Scientist: Which surface does this antibody Fv cover on its target, a metal-dependent phosphohydrolase from Tessaracoccus? These are the sequences.

Target: MGRPLGRHRLLGGARVVIDGHEVPASVFTSLRQRWAEPHRVYHSASHLADGLKALDRLGGQPIEVLAFWGHDAVHTNTTPDDERASAVVMEDLLAGHLPLSVVEEVRRLILLTAGHSVEPGDDAGARLCDADLSGLGADWEQYARNVQGIRAELPDLSDEGWREGRAKFLAGFLERDRFYSTERGRALWEKQARANLTRELEGLT

Starting design: VH: EVQLQQSGTVLARPGASVKMSCEASGYSIKFEFVHWVKQRPGQGLEWIGAILPAADWTSYIQKFKGKAKLTAVTSTTSVYMELSSLTNEDSAVYYCTLGEDDRTLDYWGQGTLVTVSA VL: EIVLTQSPVTLSVTPGDSVSLSCRASRDIVTFLHWFQQTSHESPRLLIKYASTPASGIPSRFSGSGSGTDFTLSINSVETEDFGMYFCQQSLGEPWTFGGGTKLEIK

Structure prediction before any mutation:
Amino acid sequence: MGRPLGRHRLLGGARVVIDGHEVPASVFTSLRQRWAEPHRVYHSASHLADGLKALDRLGGQPIEVLAFWGHDAVHTNTTPDDERASAVVMEDLLAGHLPLSVVEEVRRLILLTAGHSVEPGDDAGARLCDADLSGLGADWEQYARNVQGIRAELPDLSDEGWREGRAKFLAGFLERDRFYSTERGRALWEKQARANLTRELEGLT
Amino acid sequence: EVQLQQSGTVLARPGASVKMSCEASGYSIKFEFVHWVKQRPGQGLEWIGAILPAADWTSYIQKFKGKAKLTAVTSTTSVYMELSSLTNEDSAVYYCTLGEDDRTLDYWGQGTLVTVSA
Amino acid sequence: EIVLTQSPVTLSVTPGDSVSLSCRASRDIVTFLHWFQQTSHESPRLLIKYASTPASGIPSRFSGSGSGTDFTLSINSVETEDFGMYFCQQSLGEPWTFGGGTKLEIK
């Protein structure tokens, strides 16, 4: 004997609870406004969606979900100033709602996304940074569109300045033995990401 | 390969509300934007808004703020749109749609016809 | 809000003709421009995504070009099933917007 149909409801997206403390809905309301800012093309709600999906695939924990929500709260394509400002925004939003140790960990995780350099044993940092870099491992067509979106966020940069800065970034990143710190992230994205960056760099030089 | 099945035709009176559904099969929508589009008879396409279930994210074009409300269910295979305070201007076909990525609209439901008459 | 202006409003052609439909954006939208076909009372059908990439299953007579603010949908040798409405749509930023449409009709 079944219940009447029509009573199924979304209980909301995943509610974020950390150490028994629920993150207030007002935090996510504030962050949605930032993710919806009109200057954003790549670093928009699309990047948020992709990162949350990537974290789910990596077995990401609630604190990492919260950190991902906050890591681009300020975005002007200016590293590491954006990540530092994002950490401040998150400290401000979370103060008085979560234990200080949790707020400090969110700040730490956000700051890791400035360089994506994760120490061995830092599982939370590894999952968060891999999720943030998951777009590098998209098929070529999507990768190229993501790059176009990043270019569009820098309208005052000359084409020559873009090419030079982009080539320097790619060459530097390709010096890494691995882009991804988790086994799962490497299995999912490493090969394609390296092919994408190599292909893009060749087109710039 | 994604099929979007929408709920059936609605006949409504002015001032009422209607809630229509969009069910995906063969495709999880938890981490997907599901978009809604209005088309009045003989007229063009009008984007209403979108929902991202995993983020409890909704966005609306200004015209539809307060008119439309997008929700999703815990199964993450269905989304809903509620239209409130119906007028004749709300008589239209309403489509749900989503894409293979988060910037395209590859898959469309068959549409829900809403007719508002006294 | 990004405005998309389609021209012509109506295009009358004979089957076998080749045609071009225009979409102009009110600001630079890079290649975040998509083309749809709608025939009769059916749902819109995605033809071209990202200005120039055919959607799955789309006949080769349809092609798209352009970037920035000016975009073109080309139909090489129009067939009888091609008559109907054509819309452009941008996804650079919310709110997403559609053009007003071009009606392709038999001469």
């Amino acid at each position: 004997m079944g219940r009447p149909l029509g009573r199924h409801r979304l209980l909301g997206g995943a509610r974020v609870v950390i150490d028994g403390h629920e993150v207030p809905a007002s935090v996510f309301t504030s962050l949605r406004q930032r993710w919806a800012e009109p200057h954003r093309v790549y670093h928009s709600a699309s990047h948020l969606a992709d990162g949350l999906k990537a974290l789910d695939r990596l077995g990401g924990q609630p604190i990492e979900v919260l950190a991902f929500w906050g890591h681009d709260a300020v975005h002007t394509n200016t590293t590491p100033d954006d990540e530092r400002a994002s950490a401040v925004v998150m400290e401000d939003l979370l103060a008085g709602h979560l234990p200080l140790s949790v707020v400090e960990e969110v700040r730490r995780l956000i700051l890791l996304t400035a360089g994506h350099s994760v120490e061995p044993g830092d599982d939370a940092g590894a999952r968060l940074c891999d999720a943030d870099l998951s777009g590098l491992g998209a098929d070529w067509e999507q990768y190229a569109r993501n790059v176009q979106g990043i270019r569009a966020e820098l309208p005052d940069l000359s084409d020559e300045g873009w090419r030079e800065g982009r080539a320097k970034f790619l060459a530097g990143f390709l010096e890494r033995d691995r882009f991804y710190s988790t086994e799962r992230g490497r299995a999912l994205w490493e090969k394609q990401a390296r092919a994408n960056l190599t292909r893009e760099l060749e087109g710039l030089t | 390969e994604v099929q979007l099945q929408q709920s059936g035709t609605v006949l409504a009176r002015p001032g009422a509300s209607v809630k229509m559904s969009c069910e995906a099969s063969g495709y999880s929508i938890k981490f997907e934007f599901v978009h809604w589009v209005k088309q009045r008879p003989g007229q063009g396409l009008e984007w209403i808004g979108a929902i991202l279930p995993a983020a409890d994210w909704t966005s609306y074009i200004q015209k539809f703020k307060g008119k439309a409300k997008l929700t999703a269910v815990t199964s993450t295979t269905s989304v809903y749109m509620e239209l409130s305070s119906l007028t004749n201007e709300d008589s239209a076909v309403y489509y749900c749609t989503l894409g293979e990525d988060d910037r395209t609209l590859d898959y469309w439901g068959q549409g829900t016809l809403v007719t508002v008459s006294a | 809000e990004i405005v998309l202006t389609q021209s012509p409003v109506t295009l009358s052609v004979t089957p076998g003709d080749s045609v071009s439909l225009s979409c102009r954006a009110s600001r630079d939208i890079v290649t975040f421009l998509h083309w749809f076909q709608q025939t009769s009372h059916e749902s819109p059908r995605l033809l071209i995504k990202y200005a120039s990439t055919p959607a799955s299953g789309i006949p080769s007579r349809f092609s798209g070009s352009g970037s920035g603010t000016d975009f073109t949908l080309s139909i090489n040798s129009v067939e009888t099933e091609d008559f109907g409405m054509y819309f452009c749509q941008q996804s650079l930023g919310e709110p997403w917007t559609f053009g007003g449409g071009t009606k392709l009709e038999i001469k």

Colleague: A mostly helical patch with adjoining loops. VH sits over the stretch from Arg32 to Asp56, while VL reaches Val41, Arg145 and Gln148. Numbering is sequential along each chain, and residues without a VH or VL label are the target's. All structures and shifts in binding here are computed, with no measurement to confirm them.

Scientist: What about VH W57F with VL E94I?

Colleague: VH Trp57 rests against Arg32, Trp35, Ala36 and Ala45; VL Glu94 has no steady contact. Predicted affinity is essentially unchanged, so the start remains the working design. Phenylalanine keeps all but Trp35, suggesting a smaller ring suffices, and isoleucine finds no partner.

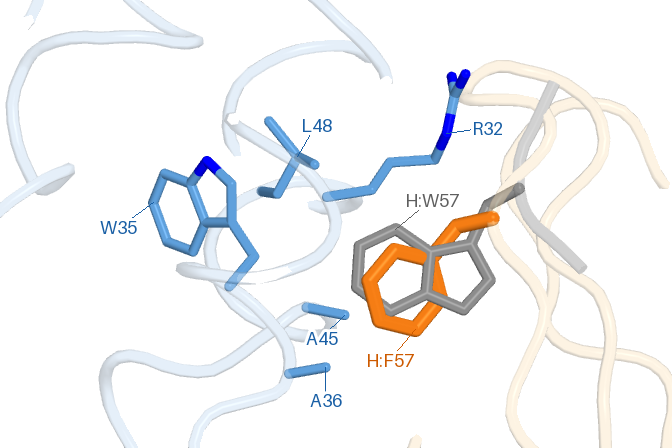
VH W57F beside Arg32, Trp35, Ala36 and Ala45, with the old side chain gray, the new one orange and target residues blue. Each close-up shows one of several predicted models, with close polar atoms joined by dashes; only those that persist from model to model count as bonds in the text.

Scientist: And VH D56M with VH D102E?

Colleague: VH Asp56 hydrogen-bonds to Arg32 through its backbone; VH Asp102 touches Ser46, near the like-charged Asp50. This candidate ranks far worse. Methionine adds contacts with Leu11, Gly12, Ala14 and Phe28, while glutamate preserves the charge conflict. Those contacts don't explain the drop.

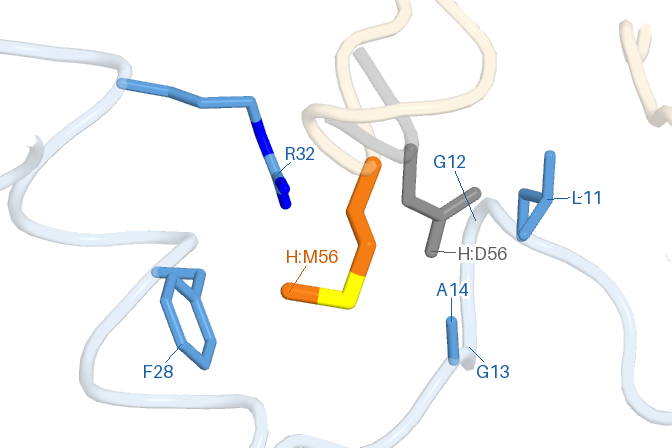
VH D56M near Leu11, Gly12, Ala14, Phe28 and Arg32.

Scientist: Suppose VH D102L comes with VL V30N?

Colleague: That replaces the acid near Asp50 and a valine grazing Gln148 and Ala152. Predicted affinity falls. Leucine still touches Ser46 and asparagine only brushes Gln148, while VH Glu32 loses its salt bridge to Lys53. Removing the repulsion is apparently not enough in this pairing.

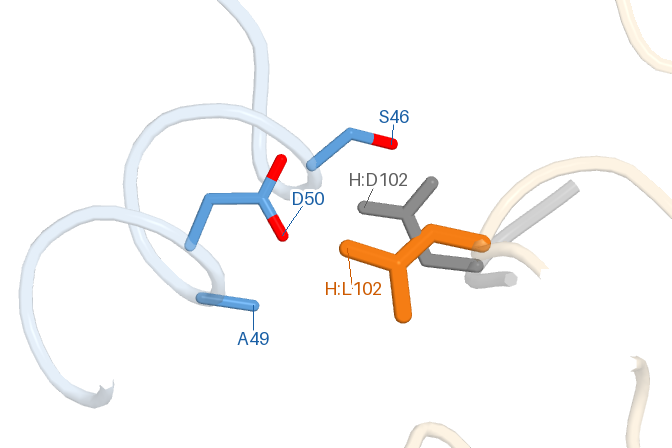
VH D102L beside Ser46, Ala49 and Asp50.

Scientist: How about VH W57F, VH D102H and VL P54L?

Colleague: VH Trp57 lies by Arg32 and VH Asp102 by Asp50, as before; VL Pro54 has no steady partner. The trio is predicted to improve binding and becomes the working design. Histidine hydrogen-bonds to Asp50, phenylalanine keeps most of the ring contacts, and leucine stays clear. Trading repulsion for a hydrogen bond is the likeliest reason, though it isn't isolated.

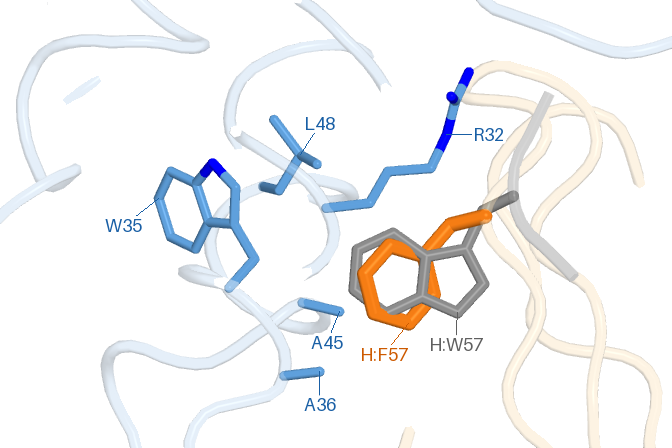
VH W57F among Arg32, Trp35, Ala36 and Ala45.

Scientist: What happens with VH D56H, VL F32E and VL Y50D?

Colleague: VH Asp56 bonds to Arg32, VL Phe32 leans on Val41, and VL Tyr50 lies against Arg145. The result is less likely to bind, by the model. Histidine bonds to the Gly12 and Gly13 backbone and aspartate forms a salt bridge with Arg145, but glutamate leaves Val41. Perhaps the polar gains cannot repay losing both aromatic rings.

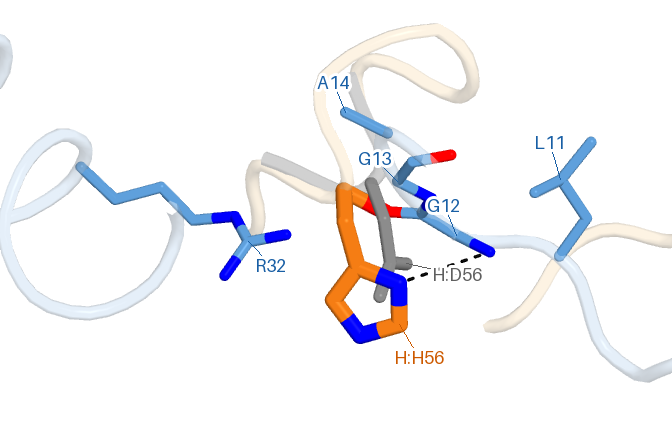
VH D56H beside Gly12, Gly13 and Arg32.

Scientist: And VH L52W, VH R103W and VL F32Q?

Colleague: VH Leu52 touches Ala49. VH Arg103 and VL Phe32 both meet Val41, the arginine bonding to its backbone. Predicted affinity falls sharply. VH Trp52 reaches Leu48 and Leu52 too, but the other two lose Val41, which may outweigh that gain.

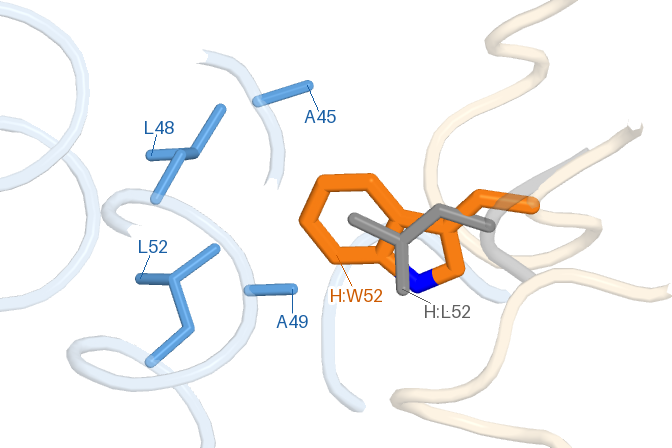
VH L52W against Leu48, Ala49 and Leu52.

Scientist: What of VH F31W, VH D56E and VL Y50R?

Colleague: VH Phe31 covers Leu52, Lys53 and Asp56; VH Asp56 holds Arg32, and VL Tyr50 meets Arg145. Together the substitutions are expected to reduce affinity greatly. Tryptophan and glutamate keep the old partners, but the pose shifts and VH Ala55 loses its backbone bond to Arg32. The new arginine sits near Arg145, so repulsion plausibly contributes.

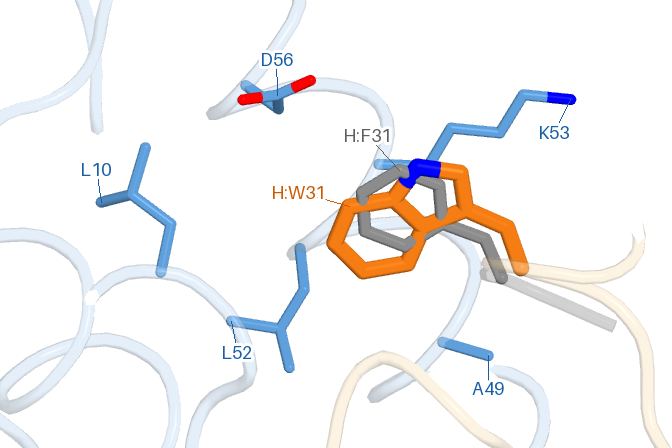
VH F31W beside Leu52, Lys53 and Asp56.

Scientist: Take VH K30R, VH F31L and VL Y50N.

Colleague: VH Lys30 only skims Asp56, while the two rings cover the Leu52 patch and Arg145. This one ranks far worse. Arginine gains a salt bridge to Asp56, but leucine no longer reaches that residue, and asparagine offers Arg145 a smaller surface. Losing the rings may be the cost.

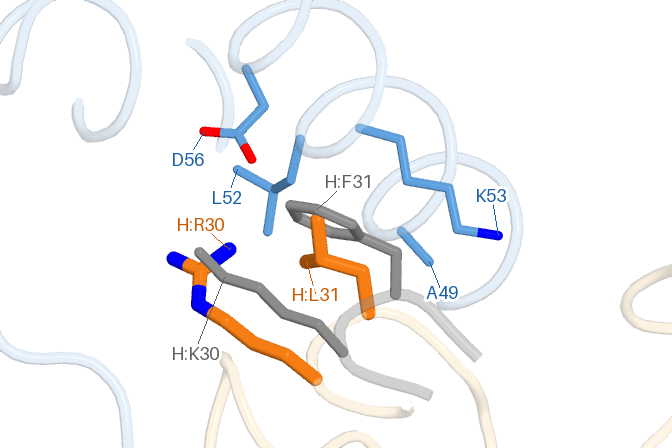
VH F31L and VH K30R near Leu52, Lys53 and Asp56.

Scientist: How do VH R103K, VL E94I and VL P95V fare?

Colleague: VH Arg103 bonds to the Val41 backbone; neither VL residue has a steady contact. Predicted affinity rises, and all three enter the working design. Lysine just grazes Val41 and Ser46, and valine finds no partner, but isoleucine now meets Ala36, VL Val30 gains Ala152 and VL Phe32 gains Gly149. VL may be settling closer. E94I appeared earlier without benefit, so context seems to matter.

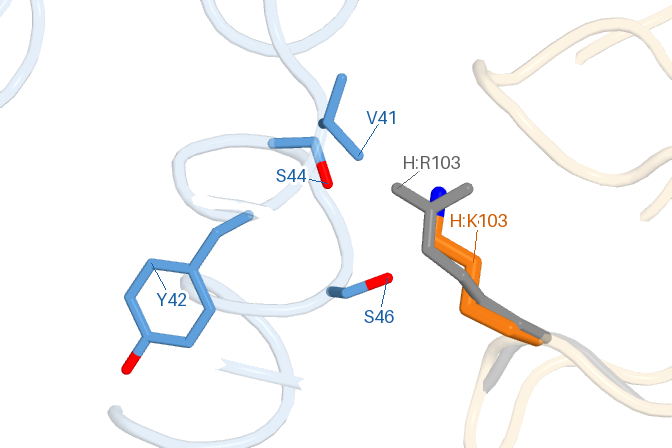
VH R103K near Val41, Ser44 and Ser46.

Scientist: What about VH A55Q, VH F57Q and VL T53S?

Colleague: VH Ala55 bonds to Arg32 through its backbone and touches Trp69. VH Phe57 now spans Arg32, Trp35, Ala36 and Ala45, and VL Thr53 brushes Arg145. The candidate is far less likely to bind, by the model. No reliable pose emerges, so crowding near Trp69 and loss of the ring are only guesses.

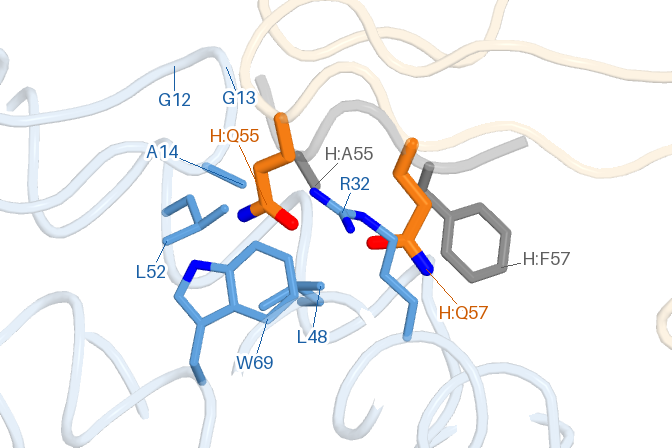
VH F57Q and VH A55Q, laid onto the earlier design's pose, near Arg32, Leu48 and Trp69.

Scientist: And VH F57Y, VL F32Y and VL Y50K?

Colleague: VH Phe57 occupies that same patch, VL Phe32 covers Val41, Gln148 and Gly149, and VL Tyr50 meets Arg145. These are predicted to impair binding severely. The placement is again uncertain; lysine near Arg145 or poorly accommodated hydroxyls could be responsible.

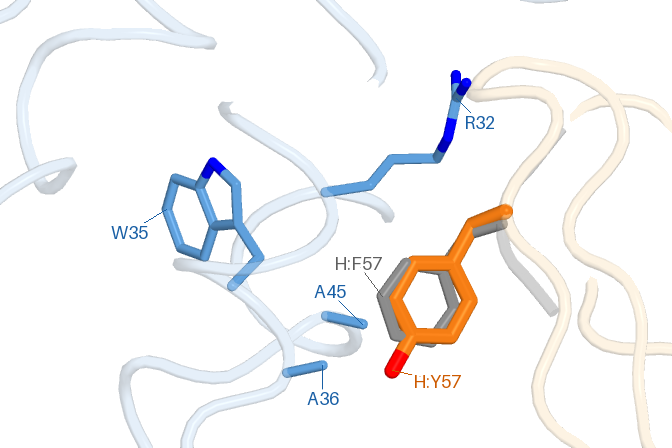
VH F57Y with Arg32, Trp35, Ala36 and Ala45.

Scientist: Consider VH F33Y, VH D56S and VL L92N.

Colleague: VH Phe33 sits on Ala45 and Ser46, VH Asp56 bonds to Arg32, and VL Leu92 touches Val41. Predicted affinity falls steeply, with no dependable pose to inspect. Making two nonpolar contacts more polar might be costly.

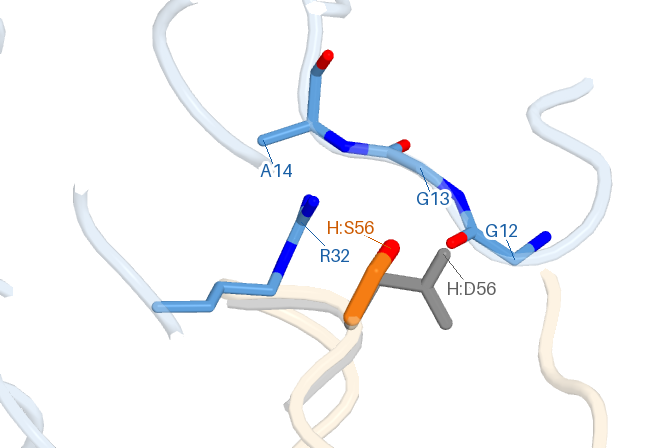
VH D56S with Gly12, Gly13, Ala14 and Arg32.

Scientist: What do VH F31Y and VL W96F do?

Colleague: VH Phe31 lies across Leu52, Lys53 and Asp56; VL Trp96 has no steady contact. The pair is expected to enhance affinity and joins the working design. Tyrosine keeps that footprint and adds a hydrogen bond to Asp56, a plausible source of the gain. VL Phe96 stays off the target, though an indirect effect is possible.

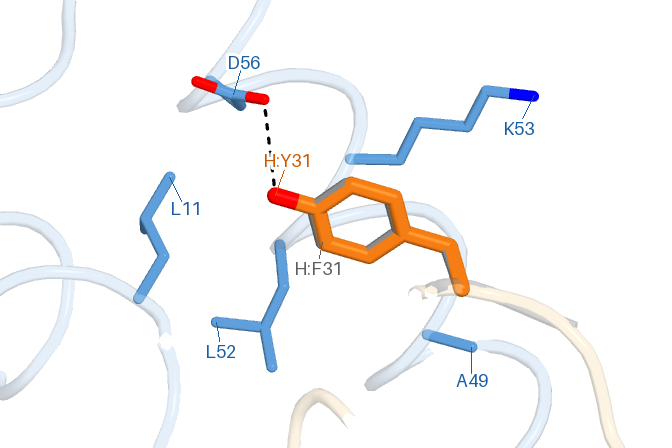
VH F31Y beside Leu52, Lys53 and Asp56.

Scientist: How about VH A55Q with VH K103Q?

Colleague: VH Ala55 sits by Arg32 and Trp69; VH Lys103 lightly touches Val41 and Ser46. The combination ranks far worse. VH Gln55 adds Leu48 and a bond to the Ala45 backbone, but VH Gln103 has no steady partner and VH Tyr31 loses Asp56. The added bulk may displace neighbouring loops, and the lost positive charge could matter too.

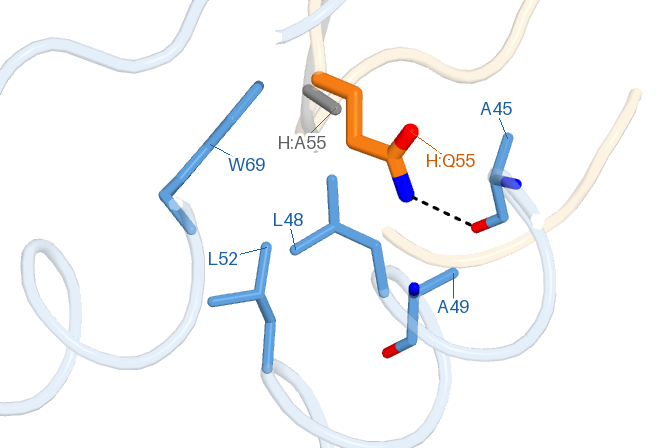
VH A55Q among Ala45, Leu48 and Trp69.

Scientist: And VH K30N with VL F32L?

Colleague: VH Lys30 now touches Leu11, and VL Phe32 spans Val41, Gln148 and Gly149. This is predicted to impair binding. Neither replacement holds a contact, perhaps for lack of reach, and VL Leu92 also loses Val41.

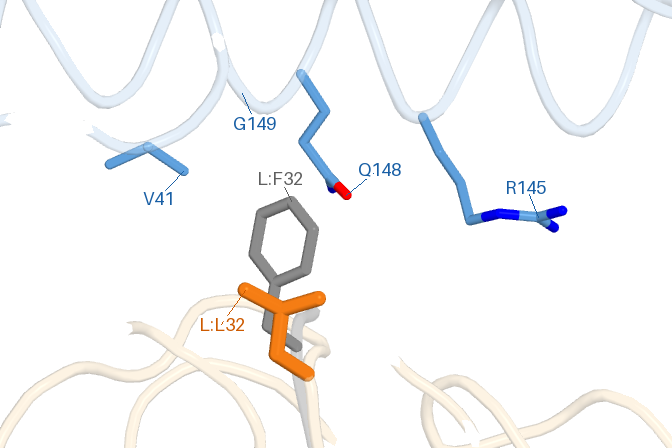
VL F32L near Val41, Gln148 and Gly149.

Scientist: Which design is best overall?

Colleague: The one carrying VH F31Y, W57F, D102H and R103K with VL P54L, E94I, P95V and W96F. It ranks far better than the start, with a confidently predicted interface.

Final design: VH: EVQLQQSGTVLARPGASVKMSCEASGYSIKYEFVHWVKQRPGQGLEWIGAILPAADFTSYIQKFKGKAKLTAVTSTTSVYMELSSLTNEDSAVYYCTLGEDHKTLDYWGQGTLVTVSA VL: EIVLTQSPVTLSVTPGDSVSLSCRASRDIVTFLHWFQQTSHESPRLLIKYASTLASGIPSRFSGSGSGTDFTLSINSVETEDFGMYFCQQSLGIVFTFGGGTKLEIK

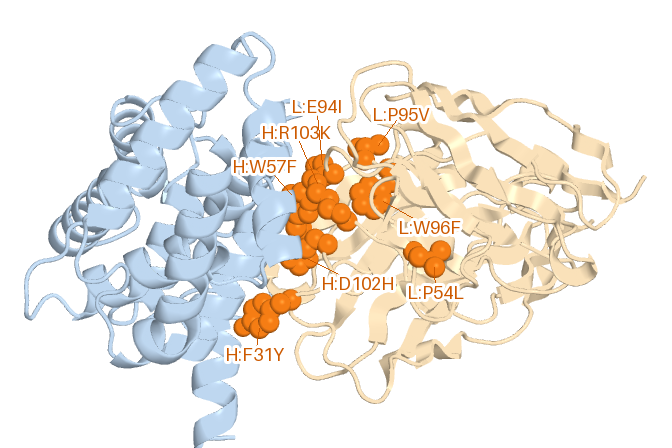
The whole final complex, with the target pale blue, the binder pale orange and side chains that differ from the start as orange spheres.

Scientist: So what does this target want from a binder?

Colleague: The predictions favor aromatic rings across the helices: VH Tyr31 at Leu52, Lys53 and Asp56, VH Phe33 at Ala45, VH Phe57 at Arg32 and Trp35, VL Phe32 at Val41 and Gly149, and VL Tyr50 at Arg145. They favor matched polar partners, with VH His102 at Asp50, VH Asp101 at Arg145 and VL Thr31 at Gln148. Small VH Ala55 and acidic VH Asp56 hold Arg32 through their backbones, VL Leu92 and Ile94 supply nonpolar contacts, and VH position 103 does best when basic.

Because the substitutions came in groups, each preference is an inference. The predictions disfavor an acid beside Asp50, a positive charge facing Arg145, bulk at VH position 55, and giving up an aromatic contact to gain a salt bridge.